A tyrosine on one helix of shikimate kinase from Thermomicrobia sits in the middle of this binding site, with the heavy-chain loops of an antibody Fv gathered around it. All the structures and binding effects described here come from computation, and none has been measured.

Target sequence: MKIALVGGCGSGKTTIAAELKRAGHDAYIVGQEHSEVRTLWAVRSPEAVVYLHVTLDAVRERRGEHWPGWLYKKQQQRLKNAYEAADVLVNTAEQTVEESVEAILAMFPGDGDHESSAD

Starting Fv: VH: QVQLQQSGAEVMKPGASVKISCKGTGYSFSLYSIEWVKQRPGHGLERIGEINLYYDTTNYNEKFRGKATFTADKSSKTAYMQLSSLTSEDSAVYYCARPLTPLVKMAYWGQGTSVTVSS VL: DVLMTQTPLSLPVSLGDQASISCRSSQSLVDKDGIKLLEWYLQKPGQSPKLLIYKASNRFSGVPDRFSGSGSGTDFTLKISRVEAEDLGVYYCFQNRHEPFTFGGGTKLEIK

This is the structural model for those sequences.
């Protein structure tokens, strides 16, 4: 499934996308938080949109304690349309990467390559 | 598991106001809207509107503008609906509900709150 | 307001029967991306409504595969392949394409 991952800096987009690719999805990240194009997330016609929420505190924990509050707010504004169009909302501030991936895979199961053989 | 727990039944006089609560547990309360629905005996379901806790906005069906007012307290994970200037037409069961995603409005429902308006 | 018309209003069945419930809207419920913004709910006696089907054909978690939704545009159908006692109650369609978002009038599924 072609899945666009959208979220602010520090939301775990790259790591989550990698795990969804291992599960057989065409998962990719979108730099919507850096763009004034309101619907950048829609350009590649994704079959699903996953919104990754992150708090300022979590961003500071992951990207540095001096991460600017004004930048976080600006990114949240740029993400508004992606939130509204999302098929899955994930709170990465309250969940591990593994829990986030499990929530997404519960909605969009991968192919069959993870059936209890090694994992 | 997602749970929405509503306040108990209310018996009210015409002209009074009533405030119904809806406490959401088992999920990230501030990521989702709370939807409000009316059901009168012998009538179907009627959506009153929503409070979006992510953007702190409200949206009402125009029919209920001035009748219903939505508020919330994120720290107690509780949403409220106040009904003002009660009449016998406000006698109903009122439900709160949470979306599955922003495009699927009412996946999880409270148990309902009966409001009876009698002279 | 988008008018949602359900037929029949009452559907008496025997257990094990196939049931079919229709929902028609006064405007198309398909958005610019082809998403069908039509949901089905079941309210069993004495209970809150429960989501069955979203986006016209997707079963919600825990909904048995004997329930199926279909349709597009203004015409939508809910089918139950083999009615069980737990399926009895009132079925509502709901559109969230055009504000104000509206329910159909309901279809009561009952034992004949």
């Amino acid at each position: 499934m072609k899945i666009a991952l959208v979220g602010g800096c520090g939301s775990g987009k790259t790591t989550i996308a990698a795990e969804l690719k291992r599960a057989g999805h065409d998962a990719y990240i979108v730099g919507q938080e850096h763009s004034e194009v309101r619907t950048l997330w829609a350009v590649r016609s994704p079959e699903a949109v996953v919104y990754l929420h992150v708090t300022l505190d979590a961003v500071r924990e992951r990207r540095g304690e001096h991460w600017p509050g004004w930048l976080y707010k600006k990114q949240q504004q740029r993400l508004k349309n992606a939130y509204e169009a999302a098929d899955v909302l994930v709170n990465t501030a309250e969940q591990t990467v593994e829990e986030s991936v499990e929530a997404i895979l519960a909605m969009f199961p991968g192919d069959g390559d993870h059936e209890s053989s090694a994992d | 598991q997602v749970q929405l727990q509503q306040s108990g039944a209310e018996v009210m006089k015409p002209g009074a106001s009533v405030k119904i609560s809806c406490k959401g547990t088992g999920y990230s309360f501030s990521l989702y809207s709370i939807e409000w629905v009316k059901q009168r005996p012998g009538h179907g379901l009627e959506r009153i509107g929503e409070i979006n806790l992510y953007y702190d906005t409200t949206n009402y069906n125009e029919k209920f503008r001035g009748k219903a007012t939505f508020t919330a307290d994120k720290s107690s994970k509780t949403a409220y609906m106040q009904l003002s200037s009660l009449t016998s037409e406000d006698s109903a069961v009122y439900y709160c509900a949470r979306p599955l995603t922003p495009l699927v409005k009412m996946a999880y429902w409270g148990q309902g709150t009966s409001v009876t308006v009698s002279s | 307001d988008v008018l949602m018309t359900q037929t029949p209003l009452s559907l008496p069945v025997s257990l094990g029967d196939q049931a079919s419930i229709s929902c028609r809207s006064s405007q198309s419920l398909v958005d610019k991306d082809g998403i069908k913004l039509l949901e089905w709910y079941l309210q069993k006696p004495g209970q809150s409504p429960k989501l069955l089907i979203y986006k016209a054909s997707n079963r919600f978690s825990g909904v048995p595969d004997r329930f199926s939704g279909s349709g597009s545009g203004t015409d939508f159908t809910l089918k139950i392949s083999r009615v069980e006692a737990e399926d009895l109650g009132v079925y509502y369609c709901f559109q969230n394409r055009h504000e104000p978002f509206t329910f159909g009038g309901g279809t009561k599924l009952e034992i004949k």

Antibody residues carry H: for the heavy chain or L: for the light chain, and target residues have no prefix. Numbering is sequential along each chain. The parent is the best design so far, and each mutant is built on it and compared with it.

The central tyrosine is Tyr83. Nearby are the helical residues Gln76, Lys80 and Glu84, the strand residues Tyr51, His53, Leu89 and Asn91, and the loop residues Asp87 and Glu94. In the starting model, CDR-H1 lies against the strands, CDR-H2 packs on Tyr83, and CDR-H3 reaches Glu84, Asp87 and Leu89. The light chain adds a salt bridge from L:Lys55 to Asp87.

## Mutant 1: H:Tyr55Arg

H:Tyr55Arg is expected to reduce affinity. In the parent, this CDR-H2 tyrosine packs against Lys80 and Tyr83. The mutant has no reliable predicted pose, so its contacts can't be read. Plausibly, trading a flat ring for a flexible, positive side chain costs packing and puts like charges together near Lys80. The parent stays.

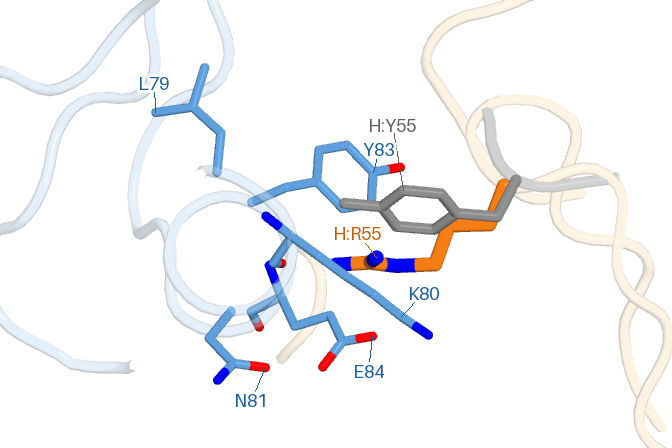
H:Tyr55Arg laid onto the parent's pose near Lys80 and Tyr83, with the old side chain gray, the new one orange and target residues blue. These views use one predicted model apiece and draw its polar contacts as dashes; the text goes by what most predictions agree on, which may be fewer bonds.

## Mutant 2: H:Tyr54Gln

The H:Tyr54Gln mutant comes out ahead in the prediction. The old CDR-H2 tyrosine hydrogen-bonds to Tyr51, His53 and Gln76 and packs on Tyr51, His53 and Tyr83. Glutamine keeps the bond to Tyr51 and the packing on Tyr83, while neighboring H:Tyr55 gains a hydrogen bond to the Gln76 backbone.

Fewer contacts at one position need not mean a poorer interface. The large ring may crowd this spot, so that a slimmer side chain lets the loop settle. This mutant becomes the parent.

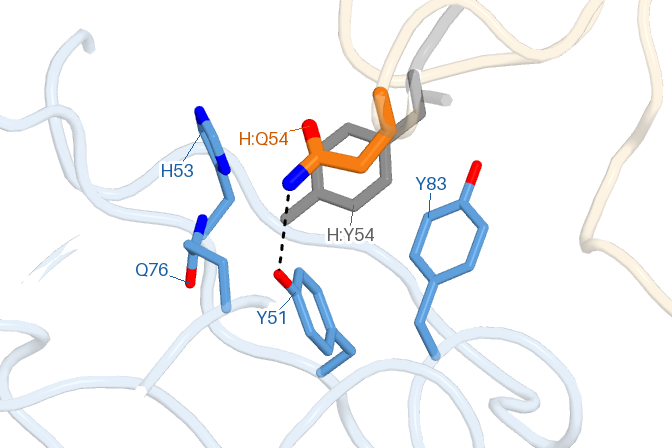
H:Tyr54Gln with Tyr51, His53, Gln76 and Tyr83.

## Mutant 3: H:Asn52His

With H:Asn52His, the Fv is expected to be a weaker binder. The CDR-H2 asparagine only grazes Tyr83, and histidine makes no lasting contact with the target. H:Gln54 gains a hydrogen bond to His53, but H:Tyr55 loses one that it makes to the Lys80 backbone in the parent. The bulkier ring probably disturbs how the loop sits, and the swap is dropped.

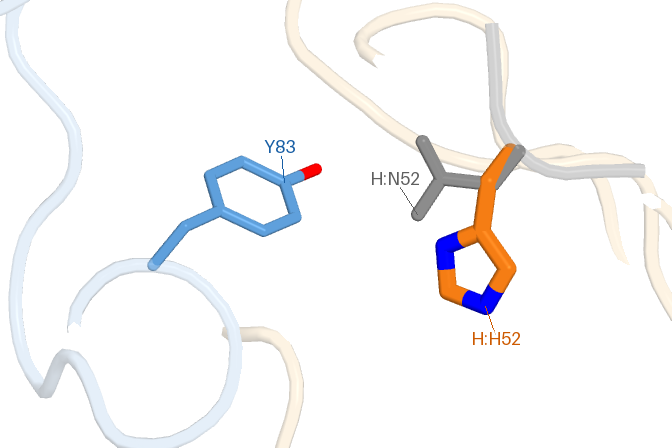
H:Asn52His near Tyr83.

## Mutant 4: H:Ser28Val

H:Ser28Val is computed to be unfavorable. This CDR-H1 serine packs on Asn91 and hydrogen-bonds to it, whereas valine keeps only the packing. The cost could come from the missing hydroxyl or from a branched, greasy group beside a polar residue, and this mutant alone can't distinguish the two. Serine stays.

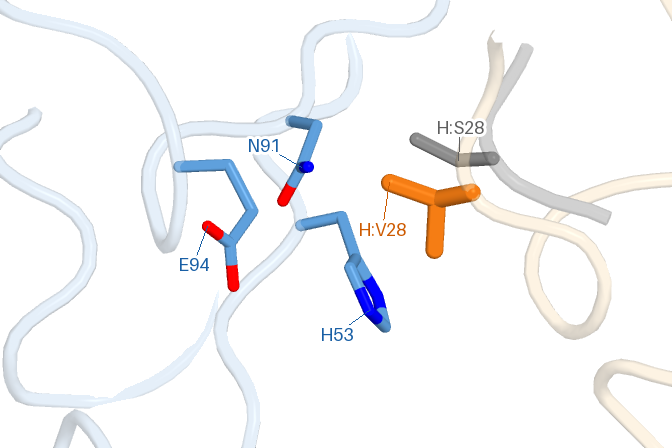
H:Ser28Val with His53, Asn91 and Glu94.

## Mutant 5: H:Pro102Asp

H:Pro102Asp comes out far behind in the prediction. The CDR-H3 proline packs on Tyr83, Glu84 and Leu89, and with aspartate there is no longer a dependable pose. Charge is the likely problem, since a carboxylate here would sit close to Glu84, beside nonpolar surface that does little to compensate it. The parent is unchanged.

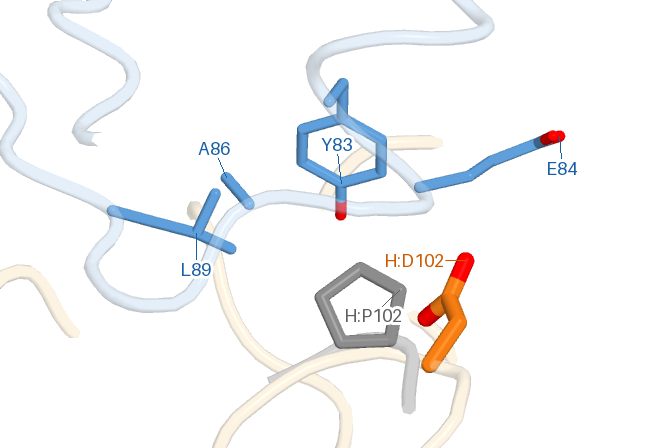
H:Pro102Asp with Tyr83, Glu84, Ala86 and Leu89.

## Mutant 6: H:Pro102Tyr

At the same position, H:Pro102Tyr is expected to enhance affinity. Tyrosine packs on Glu84 but gives up proline's contacts with Tyr83 and Leu89, so the contacts don't explain the gain. An uncharged side chain may sit comfortably against the glutamate, and removing proline may free the loop's backbone. The swap is carried forward.

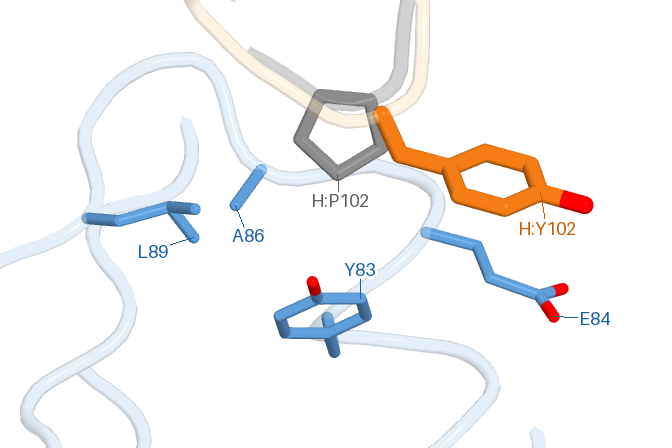
H:Pro102Tyr with Tyr83, Glu84, Ala86 and Leu89.

## Mutant 7: H:Tyr55Phe, H:Leu100Gly, H:Leu103Met

Combining H:Tyr55Phe, H:Leu100Gly and H:Leu103Met gives what is expected to be a much weaker binder. H:Phe55 still packs on Gln76, Lys80 and Tyr83 but loses the hydrogen bond to the Gln76 backbone. In CDR-H3, H:Gly100 loses leucine's light touch on Leu89, and H:Met103 brushes Glu84 much as leucine does.

The pose shifts, H:Gln54 gains a hydrogen bond to His53, and the salt bridge from L:Lys55 to Asp87 disappears. Glycine might loosen CDR-H3, but the blame can't be assigned from this mutant. None of the swaps is kept.

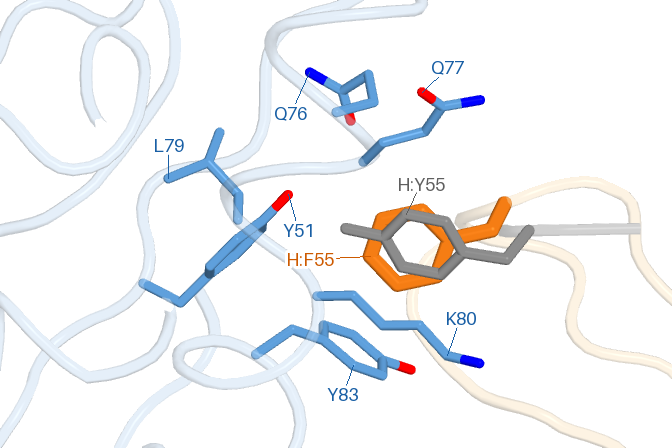
H:Tyr55Phe with Gln76, Lys80 and Tyr83.

## Mutant 8: H:Gln54Leu, H:Thr101Val, H:Met106Phe

Together, H:Gln54Leu, H:Thr101Val and H:Met106Phe are computed to be favorable. H:Leu54 keeps the packing on Tyr83 and gives up the hydrogen bonds that glutamine makes to Tyr51 and Gln76 in the current parent. In CDR-H3, H:Thr101 packs only on Asp87, while H:Val101 also reaches Ala86 and Val88. Neither side chain at H:106 has a consistent target contact.

Valine replaces threonine's hydroxyl with a methyl, which may suit those nonpolar neighbors, though no single swap can be credited. Evidently the design can do without hydrogen bonds from H:54. All three swaps enter the parent.

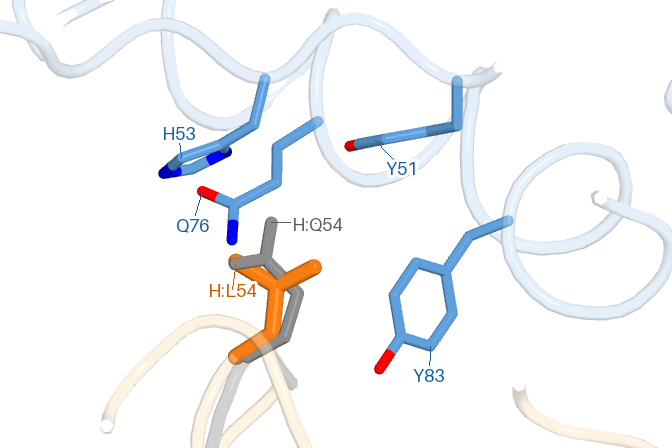
H:Gln54Leu with Tyr51, His53, Gln76 and Tyr83.

## Mutant 9: H:Tyr32Trp, H:Tyr102Phe, L:Tyr54Phe

The set H:Tyr32Trp, H:Tyr102Phe and L:Tyr54Phe is expected to reduce affinity sharply. H:Trp32 in CDR-H1 still packs on Leu89, and H:Phe102 still packs on Glu84. The framework residue L:Tyr54 just reaches Met107, a contact that phenylalanine doesn't hold. Elsewhere, H:Tyr55 stops packing on Gln76.

These small changes hardly account for so large a drop. The bigger tryptophan or the missing hydroxyls could be responsible, and the parent stands.

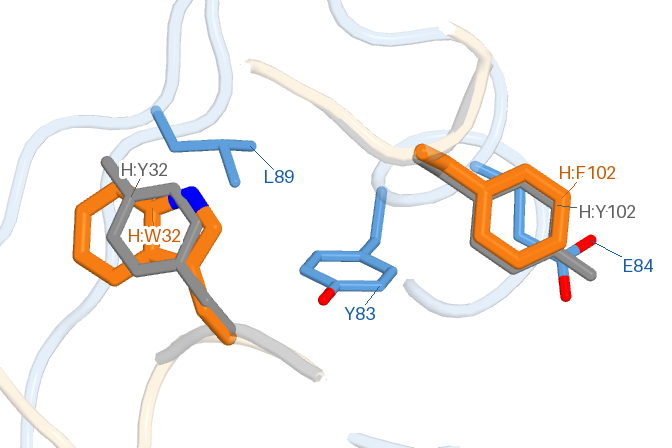
H:Tyr32Trp and H:Tyr102Phe with Tyr83, Glu84 and Leu89.

## Mutant 10: H:Tyr102His

H:Tyr102His comes out about level with the parent in the prediction. Histidine packs on Glu84 just as tyrosine does, so a smaller polar ring appears to serve equally well. With no gain, the parent keeps tyrosine.

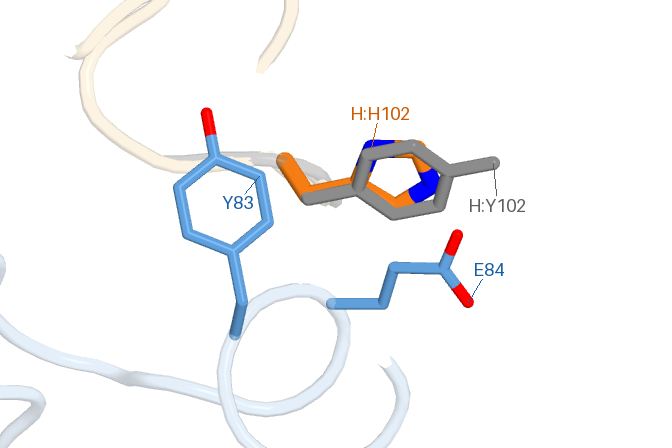
H:Tyr102His with Tyr83 and Glu84.

## Mutant 11: L:Phe101Leu

L:Phe101Leu is computed to be neutral. This CDR-L3 position has no persistent contact with the target before or after, which fits the indifference to exchanging one hydrophobic side chain for another. The swap isn't carried forward.

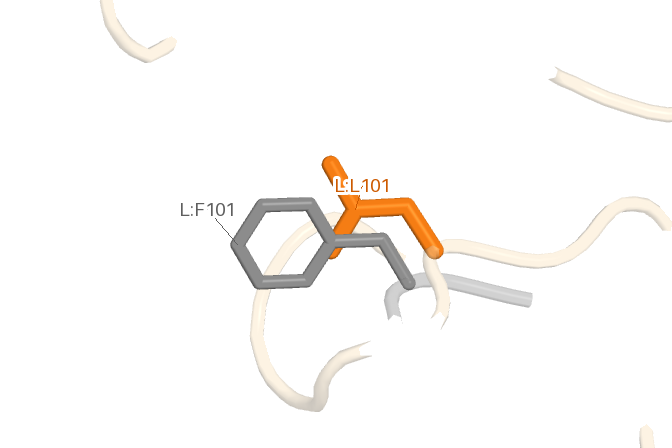
L:Phe101Leu, with no target residue close enough to draw.

## Mutant 12: H:Tyr102Thr

Affinity is expected to stay about the same with H:Tyr102Thr. Threonine also packs on Glu84, so a ring isn't required. Tyrosine, histidine and threonine are all polar, mostly uncharged and free of proline's backbone constraint, which may matter more here than size. Tyrosine stays.

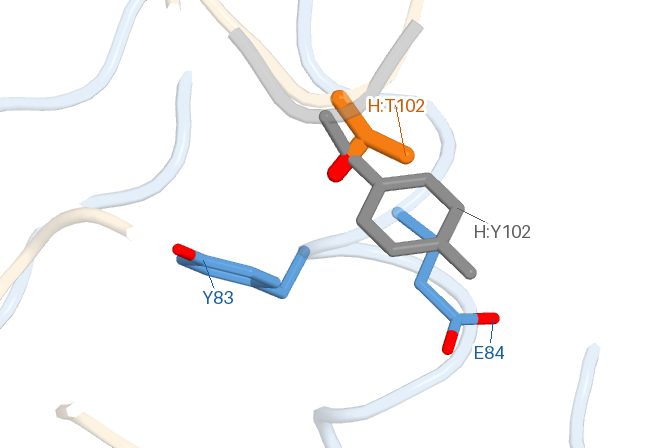
H:Tyr102Thr with Tyr83 and Glu84.

## Mutant 13: H:Leu31Phe, H:Tyr32Val, H:Tyr55Ser

A mutant carrying H:Leu31Phe, H:Tyr32Val and H:Tyr55Ser falls far behind in the prediction. In the parent, H:Leu31 packs on His53 and Leu89, and its backbone hydrogen-bonds to Tyr83. H:Tyr32 also rests on Leu89. H:Tyr55 lies along Gln76, Gln77, Lys80 and Tyr83 and bonds to the Gln76 backbone.

The mutant can't be placed on the target with confidence. Shrinking both tyrosines while enlarging the leucine probably spoils the fit on helix and strands at once, though the individual effects are unknown. All three swaps are discarded.

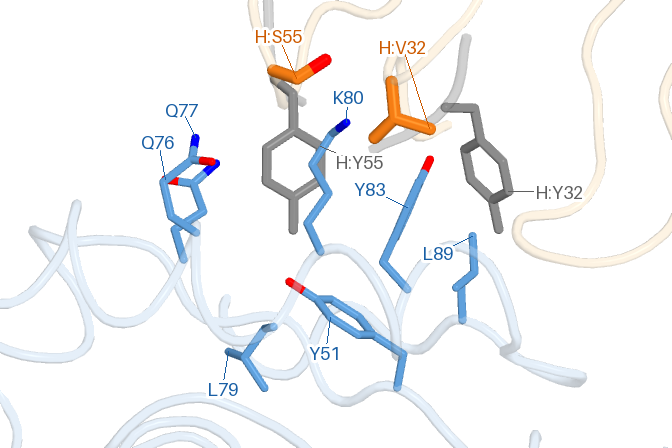
H:Tyr55Ser and H:Tyr32Val laid onto the parent's pose near Gln76, Lys80, Tyr83 and Leu89.

## Mutant 14: H:Ser28Asn, H:Leu31Ile, H:Ser33Thr

The CDR-H1 swaps H:Ser28Asn, H:Leu31Ile and H:Ser33Thr are jointly computed to be unfavorable. The parent's H:Ser28 now hydrogen-bonds to both Asn91 and Glu94. Asparagine keeps the Glu94 bond but only packs on Asn91. H:Ile31 retains His53 and the backbone bond to Tyr83, while its other packing moves from Leu89 to Asn91. H:Thr33 skims Tyr83 as serine does, and H:Tyr102 gains packing on Tyr83.

Losing the nonpolar contact with Leu89 is one possible cause, but it isn't tested alone. The parent is retained.

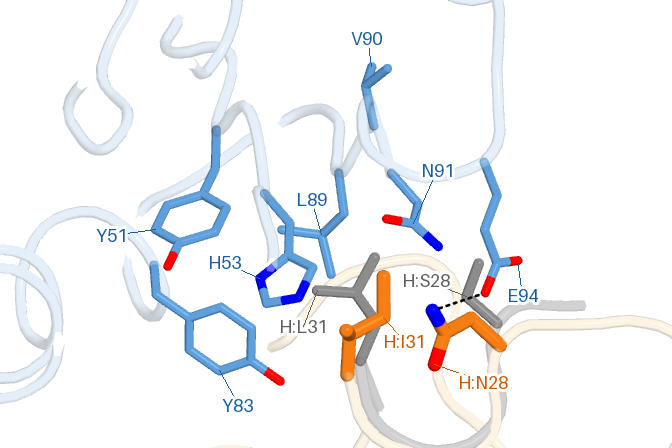
H:Leu31Ile and H:Ser28Asn with His53, Tyr83, Leu89, Asn91 and Glu94.

## Mutant 15: H:Tyr55Phe

On its own, H:Tyr55Phe is expected to bind about as well as the parent. The ring still packs on Lys80 and Tyr83, although the Gln76 hydrogen bond and the packing on Gln76 and Gln77 are gone. H:Tyr102 picks up contact with Tyr83.

The ring therefore seems to matter more than its hydroxyl. This also points to the CDR-H3 swaps, or the combination, as the trouble in mutant 7, though that mutant has a different parent. Tyrosine remains.

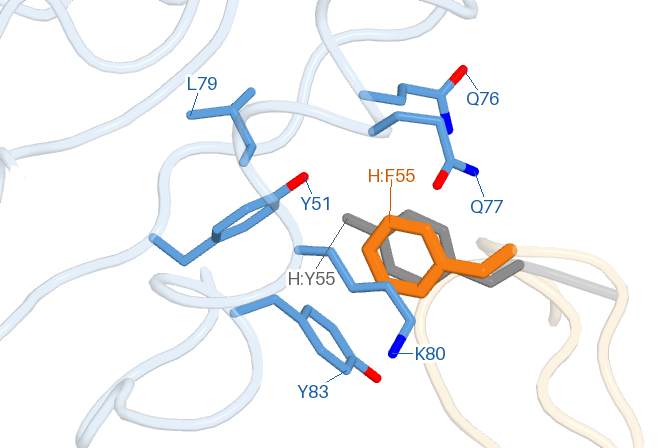
H:Tyr55Phe with Gln76, Gln77, Lys80 and Tyr83.

## Mutant 16: H:Ser28Ala

H:Ser28Ala makes little difference in the prediction. Alanine packs on Asn91 and loses the hydrogen bonds to Asn91 and Glu94, so these appear to add little, as is common when water can replace a bond. Valine's earlier penalty is thus more likely due to bulk or branching. Serine is kept.

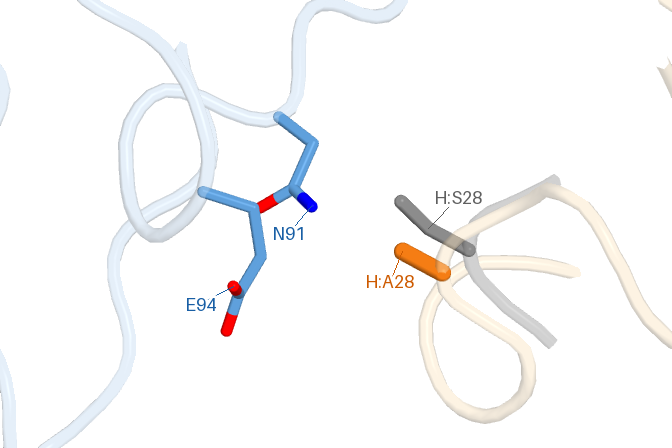
H:Ser28Ala with Asn91 and Glu94.

## What the target wants

The best design overall is mutant 8, which differs from the start by H:Tyr54Leu, H:Thr101Val, H:Pro102Tyr and H:Met106Phe. It is expected to be a much stronger binder than the starting Fv, and its interface is predicted with confidence.

Final Fv: VH: QVQLQQSGAEVMKPGASVKISCKGTGYSFSLYSIEWVKQRPGHGLERIGEINLLYDTTNYNEKFRGKATFTADKSSKTAYMQLSSLTSEDSAVYYCARPLVYLVKFAYWGQGTSVTVSS VL: DVLMTQTPLSLPVSLGDQASISCRSSQSLVDKDGIKLLEWYLQKPGQSPKLLIYKASNRFSGVPDRFSGSGSGTDFTLKISRVEAEDLGVYYCFQNRHEPFTFGGGTKLEIK

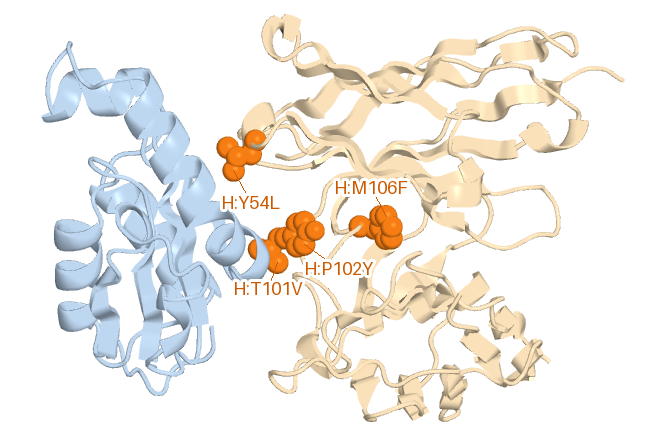
The whole final complex, with the target pale blue, the binder pale orange and the side chains that differ from the start shown as orange spheres.

The predictions favor packing around Tyr83, with an aromatic ring at H:55 against it and Lys80, and a medium-sized side chain at H:54, such as leucine or glutamine. Across from Glu84, they favor tyrosine, histidine or threonine at H:102. Beside Asn91, H:28 does best when small, as serine or alanine.

The best model also has H:Leu31 and H:Tyr32 covering Leu89, H:Val101 against Ala86 through Val88, and L:Lys55 paired with Asp87. These are sensible to preserve, though none is tested by a single swap.

The predictions argue against arginine at H:55, aspartate at H:102, histidine at H:52 and valine at H:28. Overall, they favor good fit and the avoidance of like charges over keeping every hydrogen bond.